# Shaping a nanobody against a goby Pim-2-like kinase

Target sequence: MIVKVSQGNCPAMISLLDCYELPEEVILVMEWPVPSMDLYDYKEFNGGVLEEAEAKVILRQMVEASSQMHNSGVFHRDLKLKNILVETDHSYPKVRVIDFGCGCLVKEGPYNYYSGTIGKAPPEWHSSKGYSAEPTTVFHLGALLYSLLHQNSFNTLSYLWRNKGFSWRLSEKCRHFLKSCLAEDPDDRPSFEQLLRHPWLL

Starting nanobody: QVQLVQSGGGLVQAGGSLRLSCAASVRGGEIVRTGWYRQAPGKQRELVADIIGPVMTIYADSGKGRFTISRDNAKNTVYLQMNRLKPEDTAVYYCHAKYRRGGVQRAWGQGTQVTVSS

Predicted structure:
Amino acid sequence: MIVKVSQGNCPAMISLLDCYELPEEVILVMEWPVPSMDLYDYKEFNGGVLEEAEAKVILRQMVEASSQMHNSGVFHRDLKLKNILVETDHSYPKVRVIDFGCGCLVKEGPYNYYSGTIGKAPPEWHSSKGYSAEPTTVFHLGALLYSLLHQNSFNTLSYLWRNKGFSWRLSEKCRHFLKSCLAEDPDDRPSFEQLLRHPWLL
Amino acid sequence: QVQLVQSGGGLVQAGGSLRLSCAASVRGGEIVRTGWYRQAPGKQRELVADIIGPVMTIYADSGKGRFTISRDNAKNTVYLQMNRLKPEDTAVYYCHAKYRRGGVQRAWGQGTQVTVSS
Repeated sequence: MIVKVSQGNCPAMISLLDCYELPEEVILVMEWPVPSMDLYDYKEFNGGVLEEAEAKVILRQMVEASSQMHNSGVFHRDLKLKNILVETDHSYPKVRVIDFGCGCLVKEGPYNYYSGTIGKAPPEWHSSKGYSAEPTTVFHLGALLYSLLHQNSFNTLSYLWRNKGFSWRLSEKCRHFLKSCLAEDPDDRPSFEQLLRHPWLL
Repeated sequence: QVQLVQSGGGLVQAGGSLRLSCAASVRGGEIVRTGWYRQAPGKQRELVADIIGPVMTIYADSGKGRFTISRDNAKNTVYLQMNRLKPEDTAVYYCHAKYRRGGVQRAWGQGTQVTVSS
């Protein structure tokens, strides 16, 4: 997984430096930027909610990274705050995607086994036990944005049960971005290309 | 406890420039970010710019390319340079700091009026 992404031009991905195959384990040596912290800790150090302007910088990078991962044939399946590092020594919050342990190859047709954080599984996993690579990653990007902009972490079933749980402080463009990514029907979710052109990210 | 004292502001013609200053007085804790919000009449207070840690900056779209945030660590002072001002920039500007002392807390400056005439 990570080797395929590292061979592509994907600057938001953590680079594989070396790999050791041992009898009962595989050891991966990864680039680890310093100073950095994961995005969950970054959010908490900042009082639990980010401003839209900051979240936008992060999400633009994440949509680009996700598009590049999928173009390289890699489906991460577990994009969440804890799996994203923020490098704190740049003039902007530069992000790096980590922990490809739940990842797999991109394929056409549904996946029938959910690997990742169950509380962020897309609605179609809960209803039909099948999901597809791009709509799932788009849903996870929506969940990620939701988690950056609200005190409470995103949970798929809680979101569906409570309906329209967005902060009233969010702009209309931001709400549209969130609603689009978090659409219950995966066919109603935008593609990565459509997200990159979404007015909220411009 | 952090106290923030603002200076600068006033009336300026469209296209002009202003520089806002915010001096911080820190009694315990560590400032993790500091910057500027603004509030126009009838609107919510919104982010303008932040400095986070030693080098990271965030700019809201409204002032991007026209506003620059900077810090003088020796004076414990943050600045907002505002160029090519527009009537839409008219608002009360508040500096802020988030700091850690046990938990994360926020302090606000007293506010300064910026009025941009056409």

The target is serine/threonine-protein kinase pim-2-like from Gobiidae, possibly a single domain of it. The site includes a helix end and loop bearing Y42, F45, N46 and G47, a charged stretch with E51, E54 and K56, and a loop from T88 to P93.

All structures and binding effects here come from computation, not measurement. Residues are numbered sequentially along each chain, not by an antibody scheme. Each variant is made from the current lead, initially the starting nanobody, and compared with it.

## The binding loops around target E54 and S91

What happens when the binder takes T57V in CDR2 and R100N in CDR3? The variant is predicted to bind more weakly. Valine keeps the backbone hydrogen bond with target S91 but lacks the hydroxyl through which threonine also bonds to that residue's backbone. Asparagine gives up arginine's contact with target F45. Either loss could be responsible.

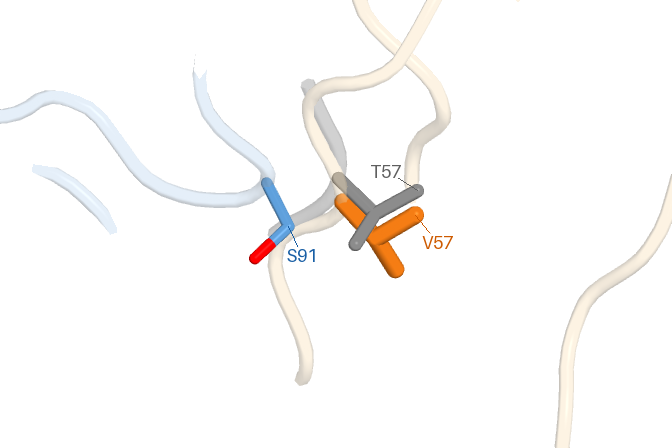
Binder T57V beside target S91, with the old side chain gray, the new one orange and the target blue. Here and below, any dashes link polar atoms that lie close in one sampled model; the text follows the consensus of the predictions, so the two can differ.

How does R33Y in the binder's CDR1 fare? It scores far below the current lead. Arginine hydrogen-bonds to target N46, lies against it, and forms a salt bridge with target E54. With tyrosine, the binder cannot be placed reliably. A rigid, neutral ring cannot supply that salt bridge, which may explain the drop.

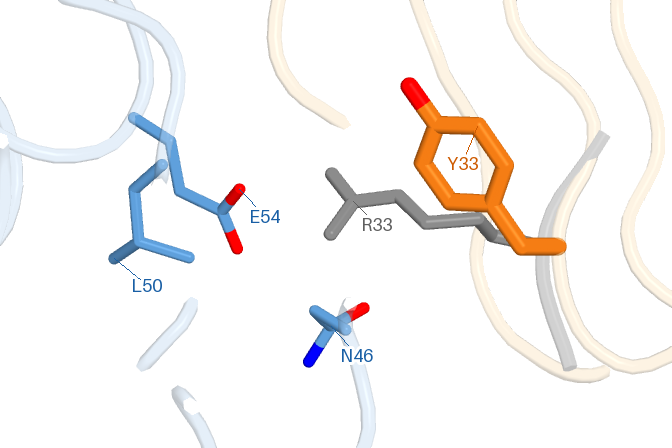
Binder R33Y laid onto the earlier pose, near target N46, L50 and E54.

What does I58L do in the binder's CDR2? Predicted binding is much weaker. Isoleucine nestles against target A53, E54 and P93, whereas the leucine variant has no dependable binding position. The side chains are equal in size and both hydrophobic, so the position of the branch probably matters.

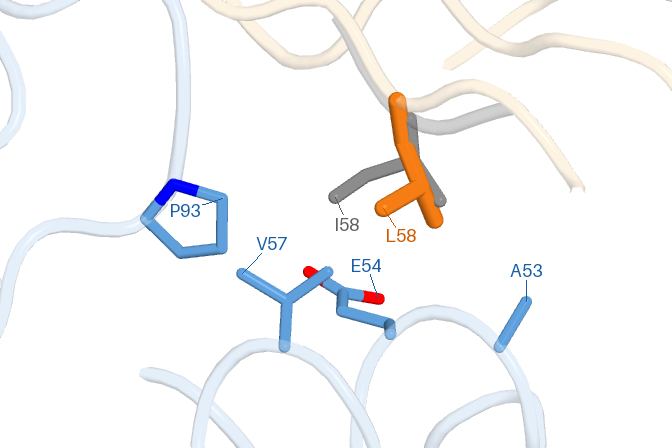
Binder I58L laid onto the earlier pose, with target A53, E54, V57 and P93.

And I52F, in the same binder loop? It is predicted to bind more tightly and becomes the current lead. Isoleucine only grazes target Y42 and E54, while phenylalanine rests against target Y42, F45, N46 and T88. Binder R33 also gains a hydrogen bond to target Y42. The larger side chain seems to fill unused space beside the target's aromatic rings.

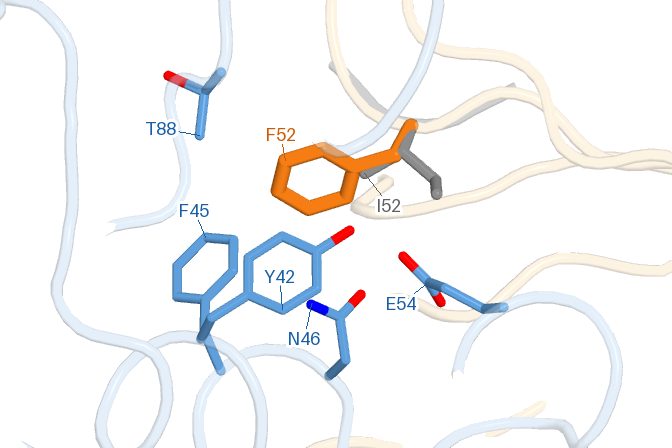
Binder I52F among target Y42, F45, N46, E54 and T88.

## The loops at target G47 and D89

What follows from V104A in the binder's CDR3? The variant scores far below the current lead. Valine sits against target G47, which alanine hardly reaches. Glycine leaves its backbone exposed, and covering that surface probably takes more than a methyl group.

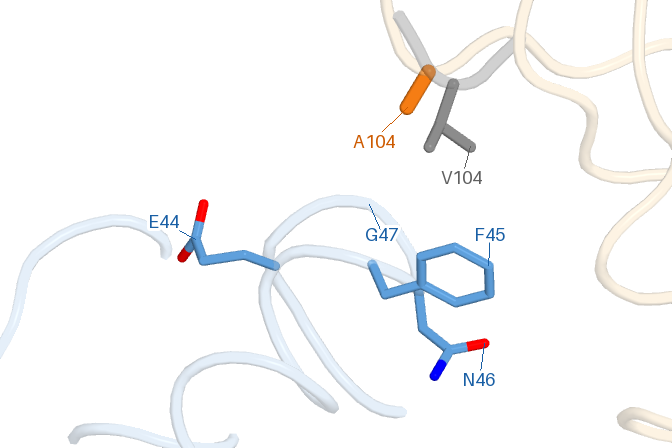
Binder V104A beside target E44, F45, N46 and G47.

How does V55F in the binder's CDR2 compare? It is predicted to bind much more weakly. Valine contacts target D89 and H90, but phenylalanine retains only D89. The ring may be too bulky to settle against this loop as a compact side chain does.

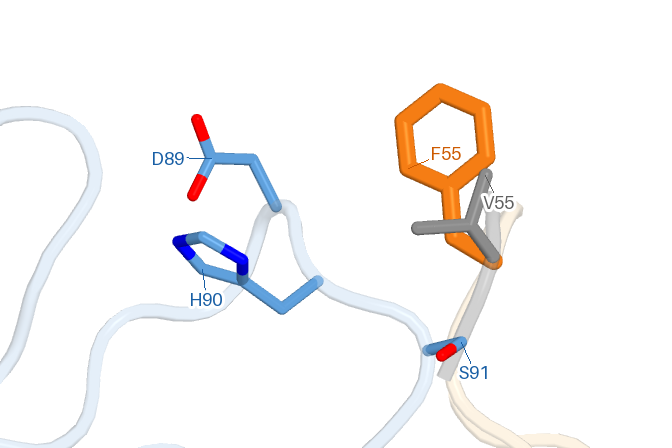
Binder V55F next to target D89, H90 and S91.

## The helix face at target Y42 and F45

Where does R100Y in the binder's CDR3 rank? It scores below the current lead, in which arginine lies along target F45 and hydrogen-bonds to its backbone. Tyrosine makes no lasting contact, and the bond from binder R33 to target Y42 disappears too. Arginine's flexible reach and hydrogen-bond donors probably suit this helix end better than a ring does.

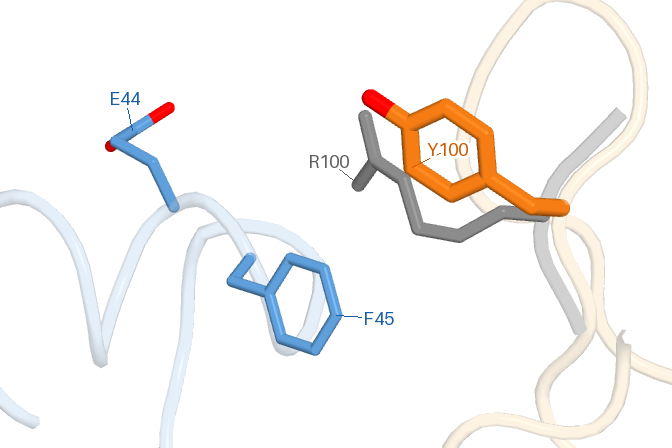
Binder R100Y near target E44 and F45.

What comes of pairing G29A with V32I in the binder's CDR1? Predicted binding tightens, and both changes join I52F in the current lead. Position 29 has no stable target contact before or after, and position 32 touches target F45 either way, so the contacts do not explain the gain. Alanine might stiffen the loop, or isoleucine might fit more snugly, but neither is tested alone.

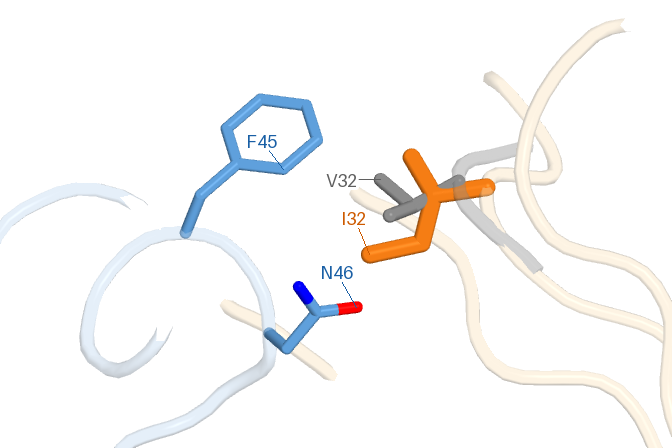
Binder V32I beside target F45 and N46.

What is the effect of R100T on the binder? It is predicted to bind more weakly. Threonine loses both the packing against target F45 and the bond to its backbone. Although it can donate a hydrogen bond, it is probably too short to deliver one here.

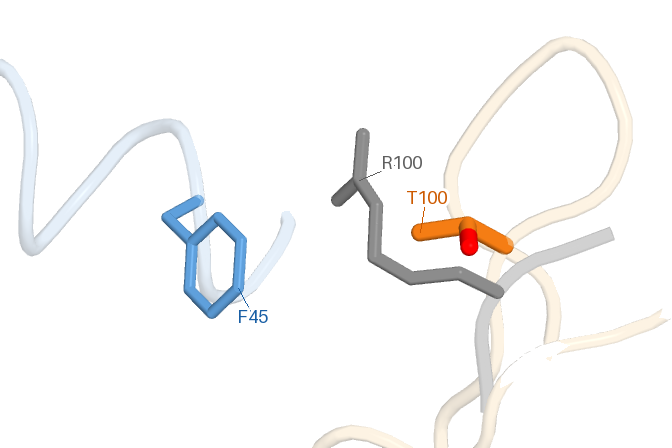
Binder R100T with target F45.

Suppose the binder combines R33Y with the reversion F52I: what then? The variant scores far below the current lead and has no trustworthy modelled placement. It removes the arginine that bonds to target Y42, N46 and E54, along with the ring that meets target Y42, F45, N46 and T88. R33Y alone causes a large drop earlier, but this pairing cannot apportion the effect.

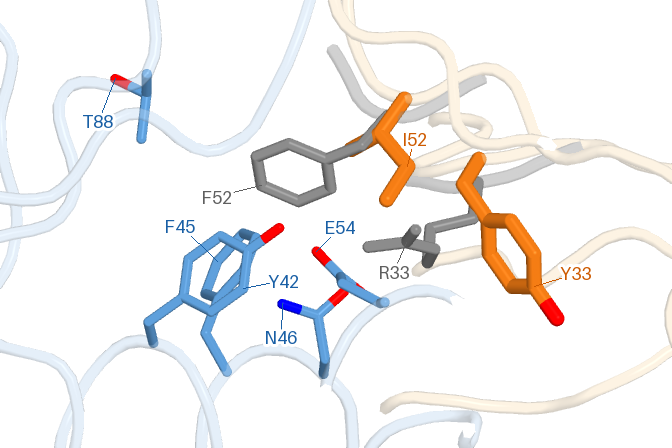
Binder F52I and R33Y laid onto the earlier pose, among target Y42, F45, N46, E54 and T88.

What about binder F52I by itself? Predicted binding is weaker. Isoleucine again only brushes target Y42 and E54, and binder R33 loses its bond to Y42. Binder M56 picks up contact with target T88, evidently without making up the difference. The milder decline suggests that R33Y adds a cost of its own in the preceding variant.

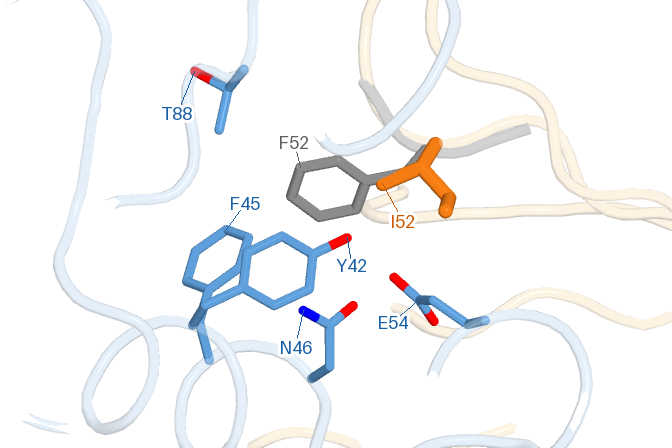
Binder F52I with target Y42, F45, N46, E54 and T88.

How does the binder respond to F52M? The variant scores above the current lead and replaces it. Methionine keeps contact with target Y42 and F45 while giving up N46 and T88, and binder M56 now meets target T88. A flexible, unbranched chain may reach the aromatic patch better than isoleucine while crowding its neighbours less than phenylalanine.

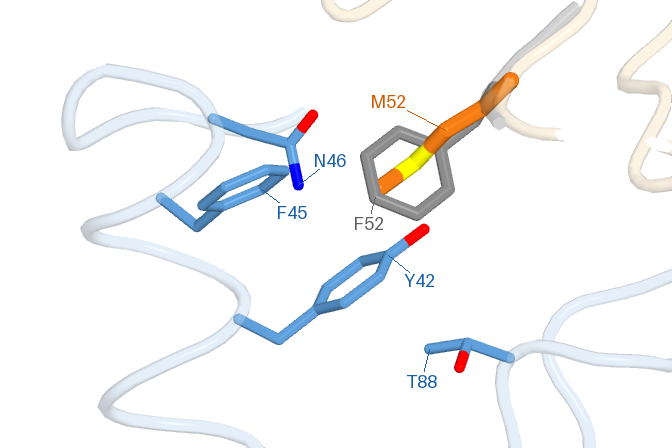
Binder F52M among target Y42, F45, N46 and T88.

## The surface from target F45 to E54

What does Y59S do in the binder's CDR2? It scores about level with the current lead and is not carried forward. Tyrosine and serine each merely skim target A53, so the ring appears to contribute little to the interface.

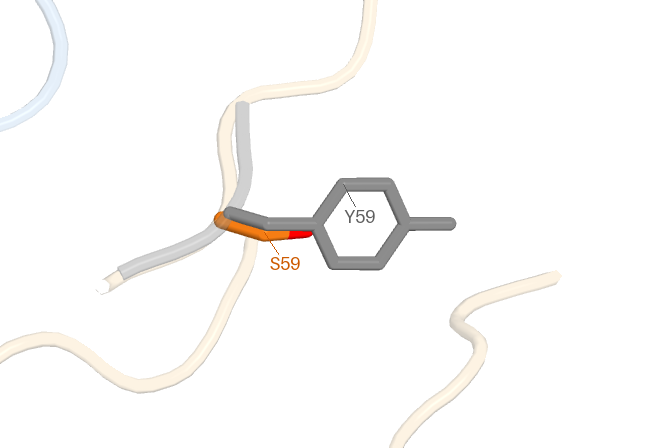
Binder Y59S, with no target residue close enough to draw.

How do R100V and V104I fare together in the binder's CDR3? The variant is predicted to bind more weakly. Valine at 100 loses arginine's packing and hydrogen bond with target F45. At 104, the current lead's valine touches target N46 and G47, whereas isoleucine touches only G47. The result matches the other replacements of R100, though V104I may also contribute.

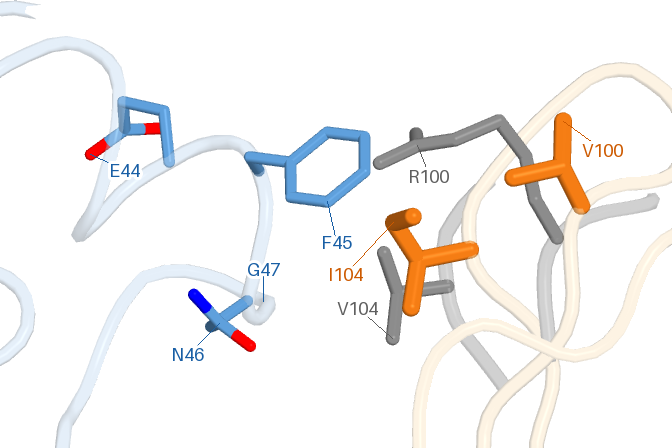
Binder V104I and R100V near target E44, F45, N46 and G47.

What does R33Y do now that the binder carries M52? It scores far below the current lead. Arginine's hydrogen bonds to target Y42 and N46 and its salt bridge to target E54 give way to a complex too uncertain to interpret. The preference for arginine over tyrosine persists despite the changes around it.

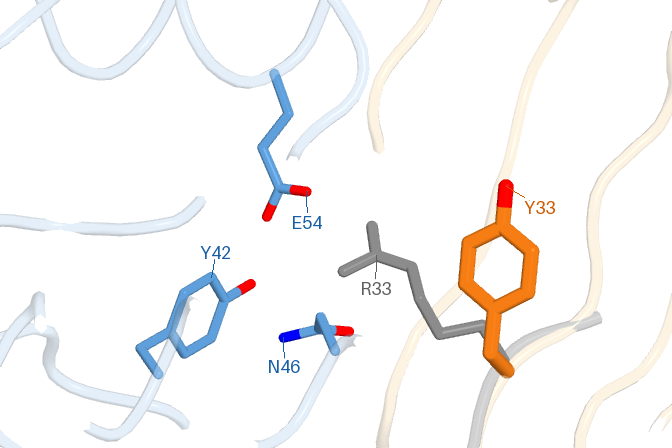
Binder R33Y laid onto the earlier pose, beside target Y42, N46 and E54.

What happens with binder I32P in CDR1 plus R106K in CDR3? Predicted binding is much weaker. Proline still meets target F45, lysine loses arginine's faint contact with target E51, and binder V55 no longer rests on target D89. These modest differences do not readily explain so large a drop. Proline may distort the backbone beside binder R33, but its effect is not isolated.

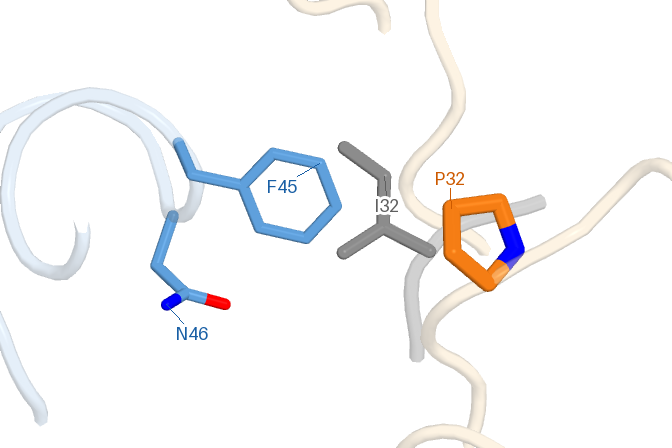
Binder I32P next to target F45 and N46.

Where does the binder stand with I32F in CDR1 and I58N in CDR2? It scores far below the current lead, and no reliable arrangement on the target emerges. Binder I32 had contacted target F45, and binder I58 target A53, E54 and P93. A ring could crowd the first spot, and a polar amide could suit the second poorly. Either or both may be responsible.

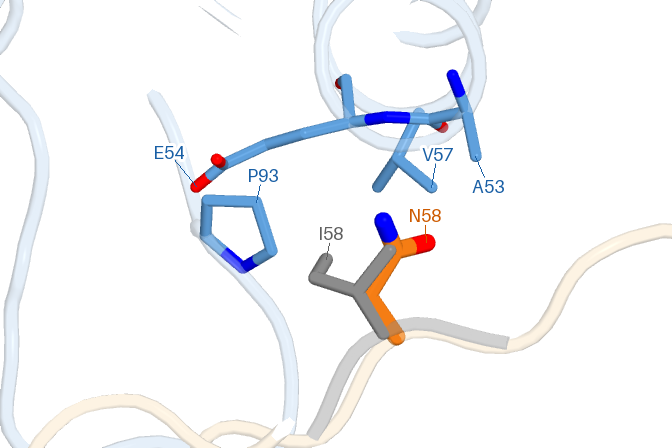
Binder I58N laid onto the earlier pose, with target A53, E54, V57 and P93.

## The whole interface

The best design carries G29A, V32I and I52M, the last reached by way of phenylalanine. It is predicted to bind far more tightly than the starting nanobody, and its interface is modelled with confidence.

Final nanobody: QVQLVQSGGGLVQAGGSLRLSCAASVRGAEIIRTGWYRQAPGKQRELVADIMGPVMTIYADSGKGRFTISRDNAKNTVYLQMNRLKPEDTAVYYCHAKYRRGGVQRAWGQGTQVTVSS

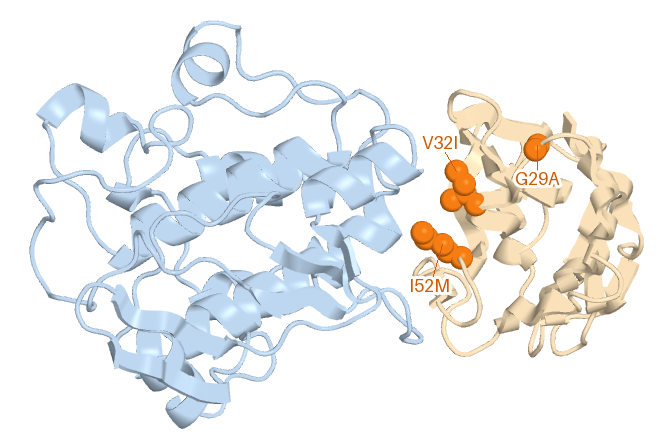
The final complex, with the target pale blue, the binder pale orange and side chains that differ from the start as orange spheres.

The predictions favor arginine at binder position 33, linking target Y42, N46 and E54, and at binder position 100, reaching target F45 and its backbone. They also favor closely fitted hydrophobic side chains on the binder: methionine at 52, ahead of phenylalanine, against target Y42 and F45; isoleucine at 58 against target A53, E54 and P93; valine at 55 against target D89 and H90; and valine at 104 against target N46 and G47. Binder A29 and I32 are supported only as a pair.

Other contacts persist without being tested individually. In the binder's framework, Y37 and L47 meet target E51, Q44 meets target W168, and D61 pairs with target K56. In its loops, M56 and T57 engage the target's T88 to P93 stretch, and K98 bonds to the backbone of target N46.

On the binder, the predictions argue against tyrosine at 33, shorter or aromatic residues at 100, isoleucine at 52, phenylalanine at 55, alanine at 104 and even leucine at 58. At this site, hydrophobic character appears to help only when the side chain's length and shape also fit.